# Tuning an antibody Fv against a bacterial PadR-family protein

The starting design was an antibody Fv set against helices, strands and a loop of a bacterial transcription regulator PadR N-terminal domain-containing protein.

Target sequence: MDDQLLSTWEEVFKKGLLSFWILLLLNERESYPFEMRDLIECSSQGTISADANSIYRALNRFEKVGLVSSKLTHSASGPDRRYYMLTTEGLCLLGHFIQRNLLVFQQADIVAHMQSVLEKLEKEGD

Starting design: VH: QVQLVQSGAEVKKPGASVKVSCKAFGYTFTDYGIHWVRQAPGQGLEWVGWIHHDGSLTNYAQKFQGRVTMTRDTSISTAYMELSRLRSDDTAVYYCARGDNNFLSLDIWGQGTMVTVSS VL: DIQMTQSPSSVSASVGDRVTIACRASESIREYLNWYQQRPGKAPQLLIYAASSLQSGVPSRFSGSGSGTDFTLTINSLQPEDFATYYCQQSYSTPETFGGGTKLEIK

H: and L: mark the heavy and light chains, and unprefixed residues belong to the target. Numbering is sequential along each chain. All structures and binding effects are model predictions, so experiments might disagree.

CDR-H3 lay between the helical patch at Pro33, Phe34, Ala52 and Tyr56 and the strands bearing Leu72, Arg82 and Tyr84. CDR-H2 and CDR-L3 met the loop from His74 to Asp80, while CDR-L1 faced Phe34, Arg37, Asp38 and Arg81. Each mutant was made from and compared with the incumbent, the best design so far.

## 1. L:T94S

L:Thr94, in CDR-L3, shared a backbone hydrogen bond with Ser77. With serine, predicted affinity decreased, and the model could not place the mutant reliably. Serine has the same backbone groups, so that bond does not explain the loss.

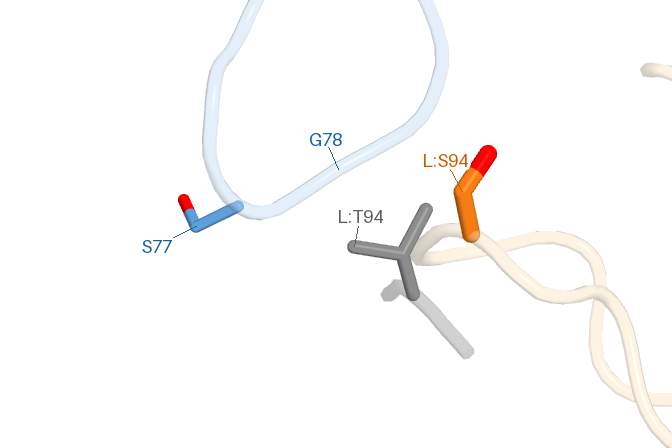
L:T94S near Ser77 and Gly78, with the old side chain gray, the new one orange and target residues blue. Here and below, any dashes link polar atoms that lie close in one sampled model; the text goes by what most predictions agree on, which may be fewer bonds.

## 2. H:F103S

H:Phe103, in CDR-H3, rested against Pro33, Phe34, Ala52 and Tyr56. The serine mutant underperformed in silico and had no dependable pose. A small polar side chain probably could not cover this hydrophobic patch.

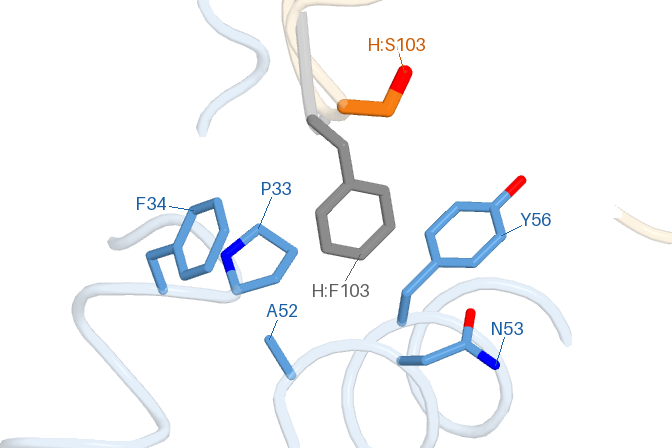
H:F103S laid onto the incumbent's pose, with Pro33, Phe34, Ala52 and Tyr56.

## 3. L:E96I

L:Glu96, in CDR-L3, only grazed Pro79. Isoleucine was inferior by the score, and its binding mode was uncertain. So faint an original contact offered little explanation.

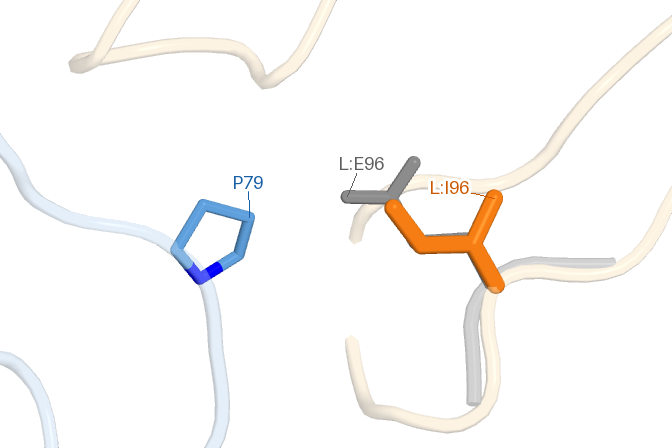
L:E96I laid onto the incumbent's pose, beside Pro79.

## 4. H:H53R

H:His53, in CDR-H2, leaned on Leu72. Arginine was expected to hurt. No reliable structure emerged, but a long, charged side chain may suit a leucine surface less well than a compact ring.

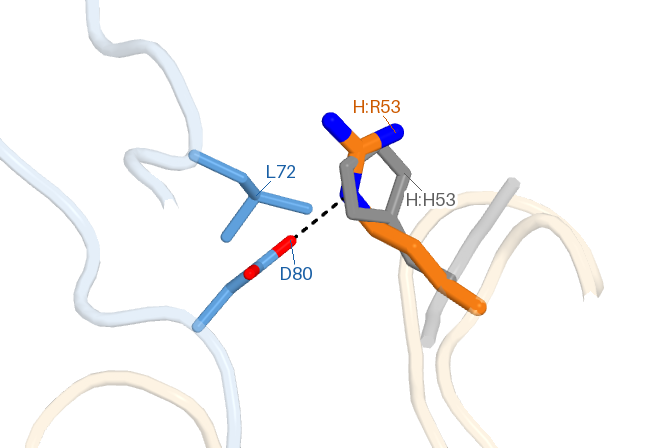
H:H53R with Leu72 and Asp80.

## 5. H:N101P

H:Asn101, in CDR-H3, touched Leu72 and hydrogen-bonded to Arg82, backbone to backbone. With proline, predicted affinity increased greatly, and this mutant became the incumbent.

H:Pro101 kept both interactions and added packing against Arg81 and Arg82. H:Leu104 also settled onto Arg81, although H:Asn102 lost its packing on Tyr84, as did L:Glu31 on Phe34. Proline restricts the backbone while leaving its carbonyl free to accept a hydrogen bond, so it may have held the loop in a shape matching the strand.

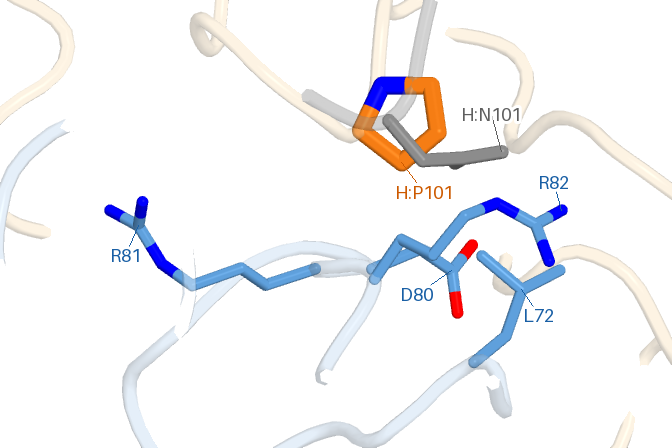
H:N101P with Leu72, Asp80, Arg81 and Arg82.

## 6. L:R30D

L:Arg30, in CDR-L1, formed a salt bridge with Asp38 but sat near the like charge of Arg37. Predicted affinity was far lower after the charge reversal, and the pose was unresolved. Either charge meets both a partner and a repelling neighbor here, so the balance may depend on the rest of the interface.

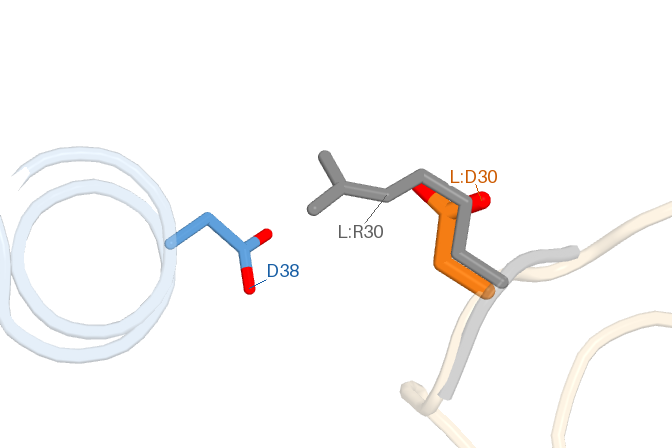
L:R30D beside Asp38.

## 7. H:W50V

H:Trp50, in CDR-H2, covered Gly78 and Pro79. Valine underperformed in silico. It made no lasting target contact, though H:Asn102 gained packing on Arg82. Proline rings pack well against aromatic faces, and valine was probably too short to replace the indole.

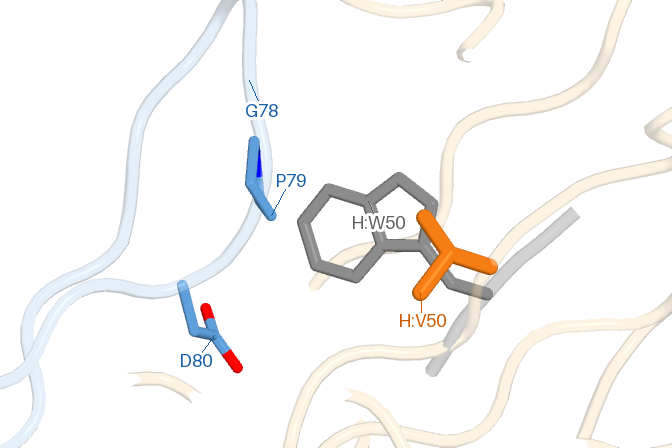
H:W50V with Gly78, Pro79 and Asp80.

## 8. H:F103V

In the incumbent, H:Phe103 contacted Phe34, Ala52, Asn53 and Tyr56. Valine was far inferior by the score and yielded no trustworthy complex. Hydrophobicity alone was apparently insufficient without the reach to span this patch.

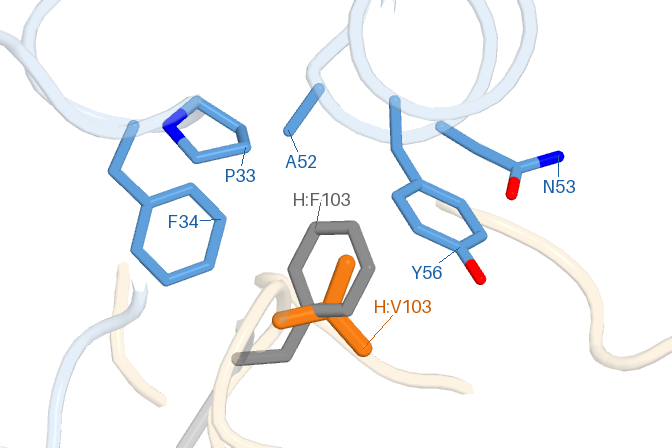
H:F103V among Pro33, Phe34, Ala52, Asn53 and Tyr56.

## 9. H:Y32I, H:F103A and H:L104F

H:Tyr32, in CDR-H1, brushed Leu72 and Asp80, H:Phe103 filled the helical patch, and H:Leu104 lay against Pro79 and Arg81. Predicted affinity decreased sharply, and the new contacts could not be established. Losing the H:Phe103 ring was a plausible cause, but the substitutions were not tested separately.

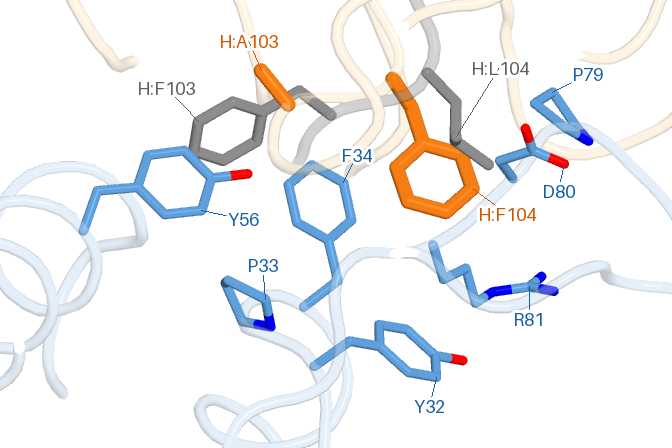
H:L104F and H:F103A with Phe34, Tyr56, Pro79 and Arg81.

## 10. H:F103M

Methionine replaced the H:Phe103 ring that met Phe34, Ala52, Asn53 and Tyr56. Predicted affinity was lower. H:Met103 kept Ala52, Asn53 and Tyr56 but traded Phe34 for Pro33. Elsewhere, H:Asn102 gained packing on Arg82 and L:Tyr32 lost its packing on Arg81. The penalty was milder than with valine, suggesting that length partly compensated for the missing aromatic face.

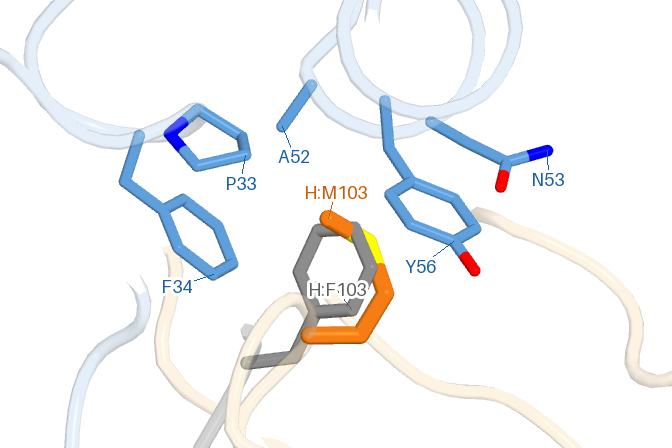
H:F103M among Pro33, Phe34, Ala52, Asn53 and Tyr56.

## 11. H:P101A, H:N102D and H:L104G

H:Pro101 engaged Leu72, Arg81 and Arg82, H:Asn102 touched Tyr56 and hydrogen-bonded to Tyr84, and H:Leu104 covered Pro79 and Arg81. Together, the substitutions were expected to hurt badly, and the model settled on no clear pose. Alanine and glycine may have loosened CDR-H3 and removed packing surface, though no single change could be blamed.

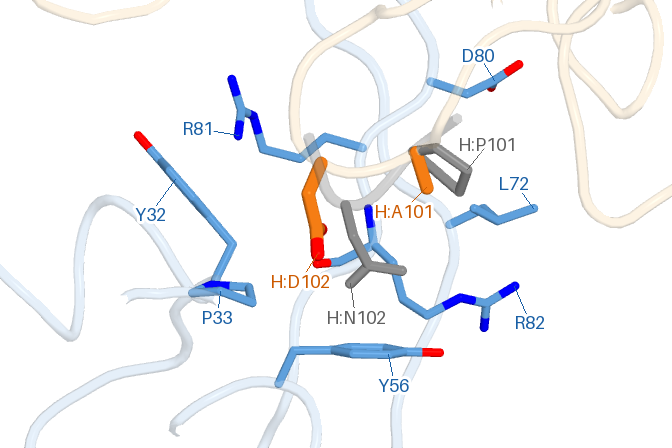
H:N102D and H:P101A laid onto the incumbent's pose, with Tyr56, Leu72, Arg81 and Arg82.

## 12. L:E96Y

L:Glu96 still made only glancing contact with Pro79. The tyrosine mutant outperformed the incumbent in silico and replaced it.

L:Tyr96 itself scarcely reached Pro79, while H:Pro101 gained packing on Asp80 and H:His52 lost a hydrogen bond to His74. Direct contacts did not explain the gain. Since isoleucine had also removed the charge, the aromatic ring may have mattered, perhaps by supporting neighboring loops.

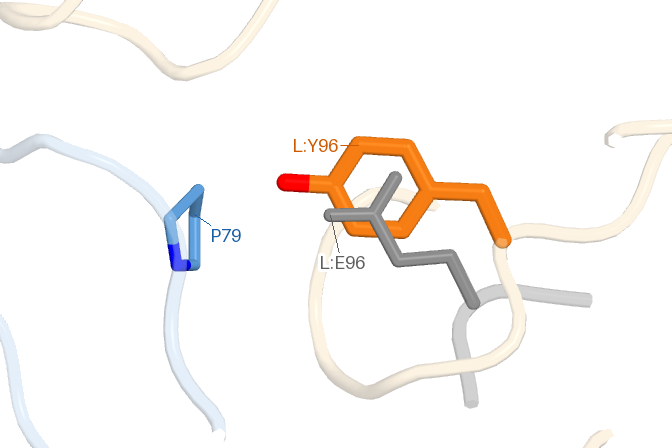
L:E96Y beside Pro79.

## 13. H:H52S

H:His52, in CDR-H2, contacted His74, Pro79 and Asp80 and hydrogen-bonded to the Gly78 backbone. Predicted affinity was essentially unchanged, so the incumbent stayed.

Serine merely brushed Asp80. H:Gly33 lost its backbone bond to Asp80, and H:Trp50 its packing on Ser77 and Gly78. However, H:His35, L:Thr94 and L:Tyr96 closed onto Pro79, which may have compensated.

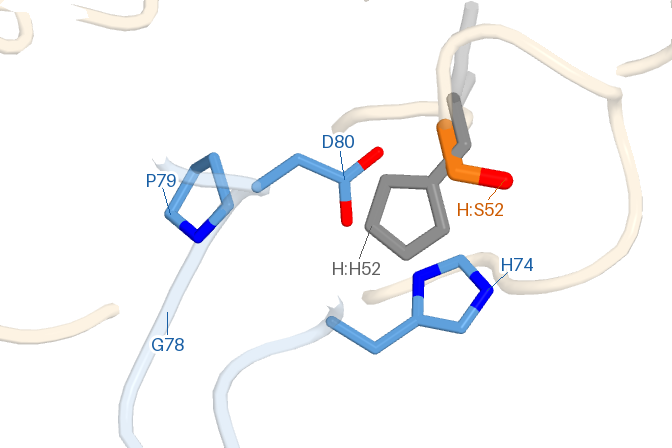
H:H52S with His74, Gly78, Pro79 and Asp80.

## 14. H:G33L, H:L57F and L:Y32A

The H:Gly33 backbone, in CDR-H1, bonded to Asp80, and H:Leu57, in CDR-H2, skimmed His74 and Ala76. L:Tyr32, in CDR-L1, lay against Phe34 and Arg81, hydrogen-bonding to the latter. The mutant underperformed severely in silico, with no credible placement. Crowding at the glycine position or loss of the bridging tyrosine could each have contributed.

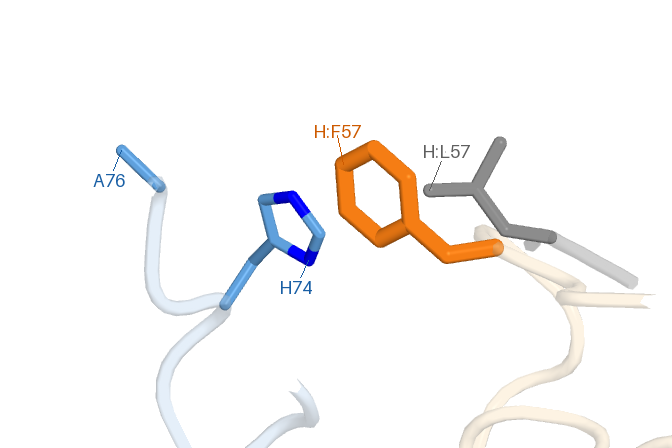
H:L57F with His74 and Ala76.

## 15. H:L57H, H:N102D and L:R30D

H:Leu57 lightly touched His74 and Ala76, H:Asn102 met Tyr56 and hydrogen-bonded to Tyr84, and L:Arg30 paired with Asp38. The combination was superior by the score and became the incumbent.

H:His57 packed against Ala76. H:Asp102 kept the asparagine's contacts and added packing and a salt bridge with Arg82. L:Asp30 paired with Arg37, despite the nearby like charge of Asp38. H:Ser56 gained a hydrogen bond to His74, while H:Trp50 lost packing on Ser77 and H:Pro101 on Asp80.

Better charge pairing with the target's arginines may have helped, but no substitution could be credited alone. Context apparently mattered, since L:R30D by itself and H:N102D in mutant 11 had both accompanied large predicted losses.

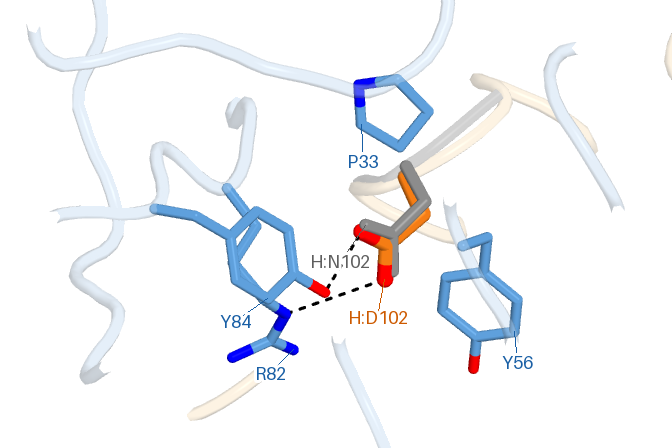
H:N102D with Pro33, Tyr56, Arg82 and Tyr84.

## 16. L:Y49P

The framework residue L:Tyr49 packed against and hydrogen-bonded to Asn53. Predicted affinity decreased with proline, which made no persistent target contact. H:Phe103 also lost Pro33, and L:Asp30 no longer engaged Arg37 or sat near Asp38. Besides removing the tyrosine's interactions, proline may have shifted the neighboring loops.

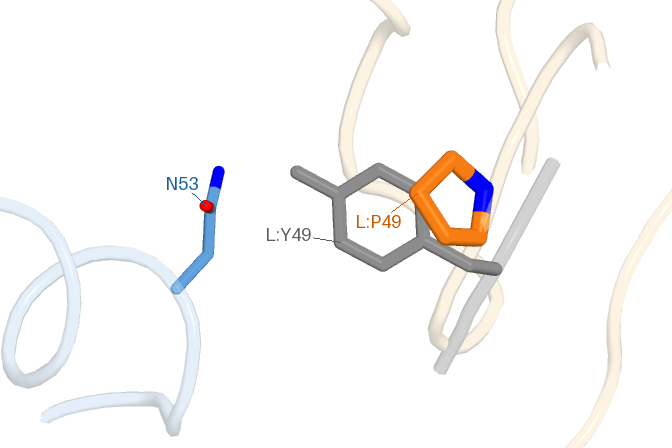
L:Y49P beside Asn53.

## What this target wants from a binder

Mutant 15 was the best overall, carrying H:L57H, H:N101P, H:N102D, L:R30D and L:E96Y. Its predicted affinity was far higher than the starting design's, and its interface was modelled with moderate confidence.

Final design: VH: QVQLVQSGAEVKKPGASVKVSCKAFGYTFTDYGIHWVRQAPGQGLEWVGWIHHDGSHTNYAQKFQGRVTMTRDTSISTAYMELSRLRSDDTAVYYCARGDPDFLSLDIWGQGTMVTVSS VL: DIQMTQSPSSVSASVGDRVTIACRASESIDEYLNWYQQRPGKAPQLLIYAASSLQSGVPSRFSGSGSGTDFTLTINSLQPEDFATYYCQQSYSTPYTFGGGTKLEIK

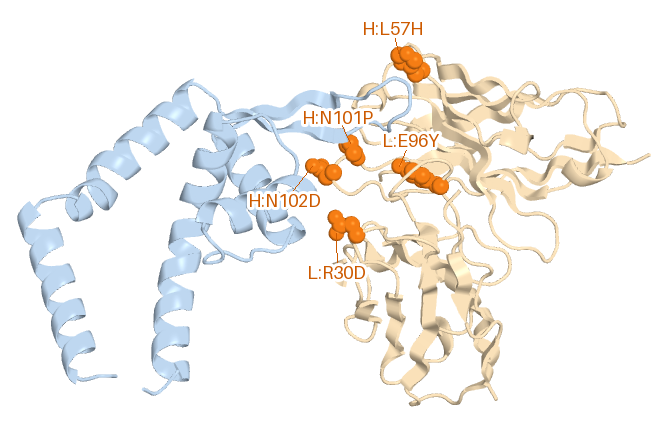
The final complex, with the target pale blue, the binder pale orange and side chains changed from the start as orange spheres.

The predictions favored an interface centered on CDR-H3: proline at H:101 against the strands, and phenylalanine at H:103 across the helical patch. Around that core, they favored aromatics, with H:Trp50 over Pro79, H:His53 on Leu72, L:Tyr49 at Asn53 and L:Tyr96 near the loop. H:Leu104 and L:Tyr32 flanked Arg81, though neither was varied alone. Aspartates at H:102 and L:30, facing Arg82 and Arg37, were favored only as a set with H:His57. Position H:52 tolerated serine.

The predictions argued against shrinking or replacing the aromatic contacts at H:50, H:103 and L:49, and against arginine at H:53, serine at L:94, isoleucine at L:96 or an isolated charge reversal at L:30.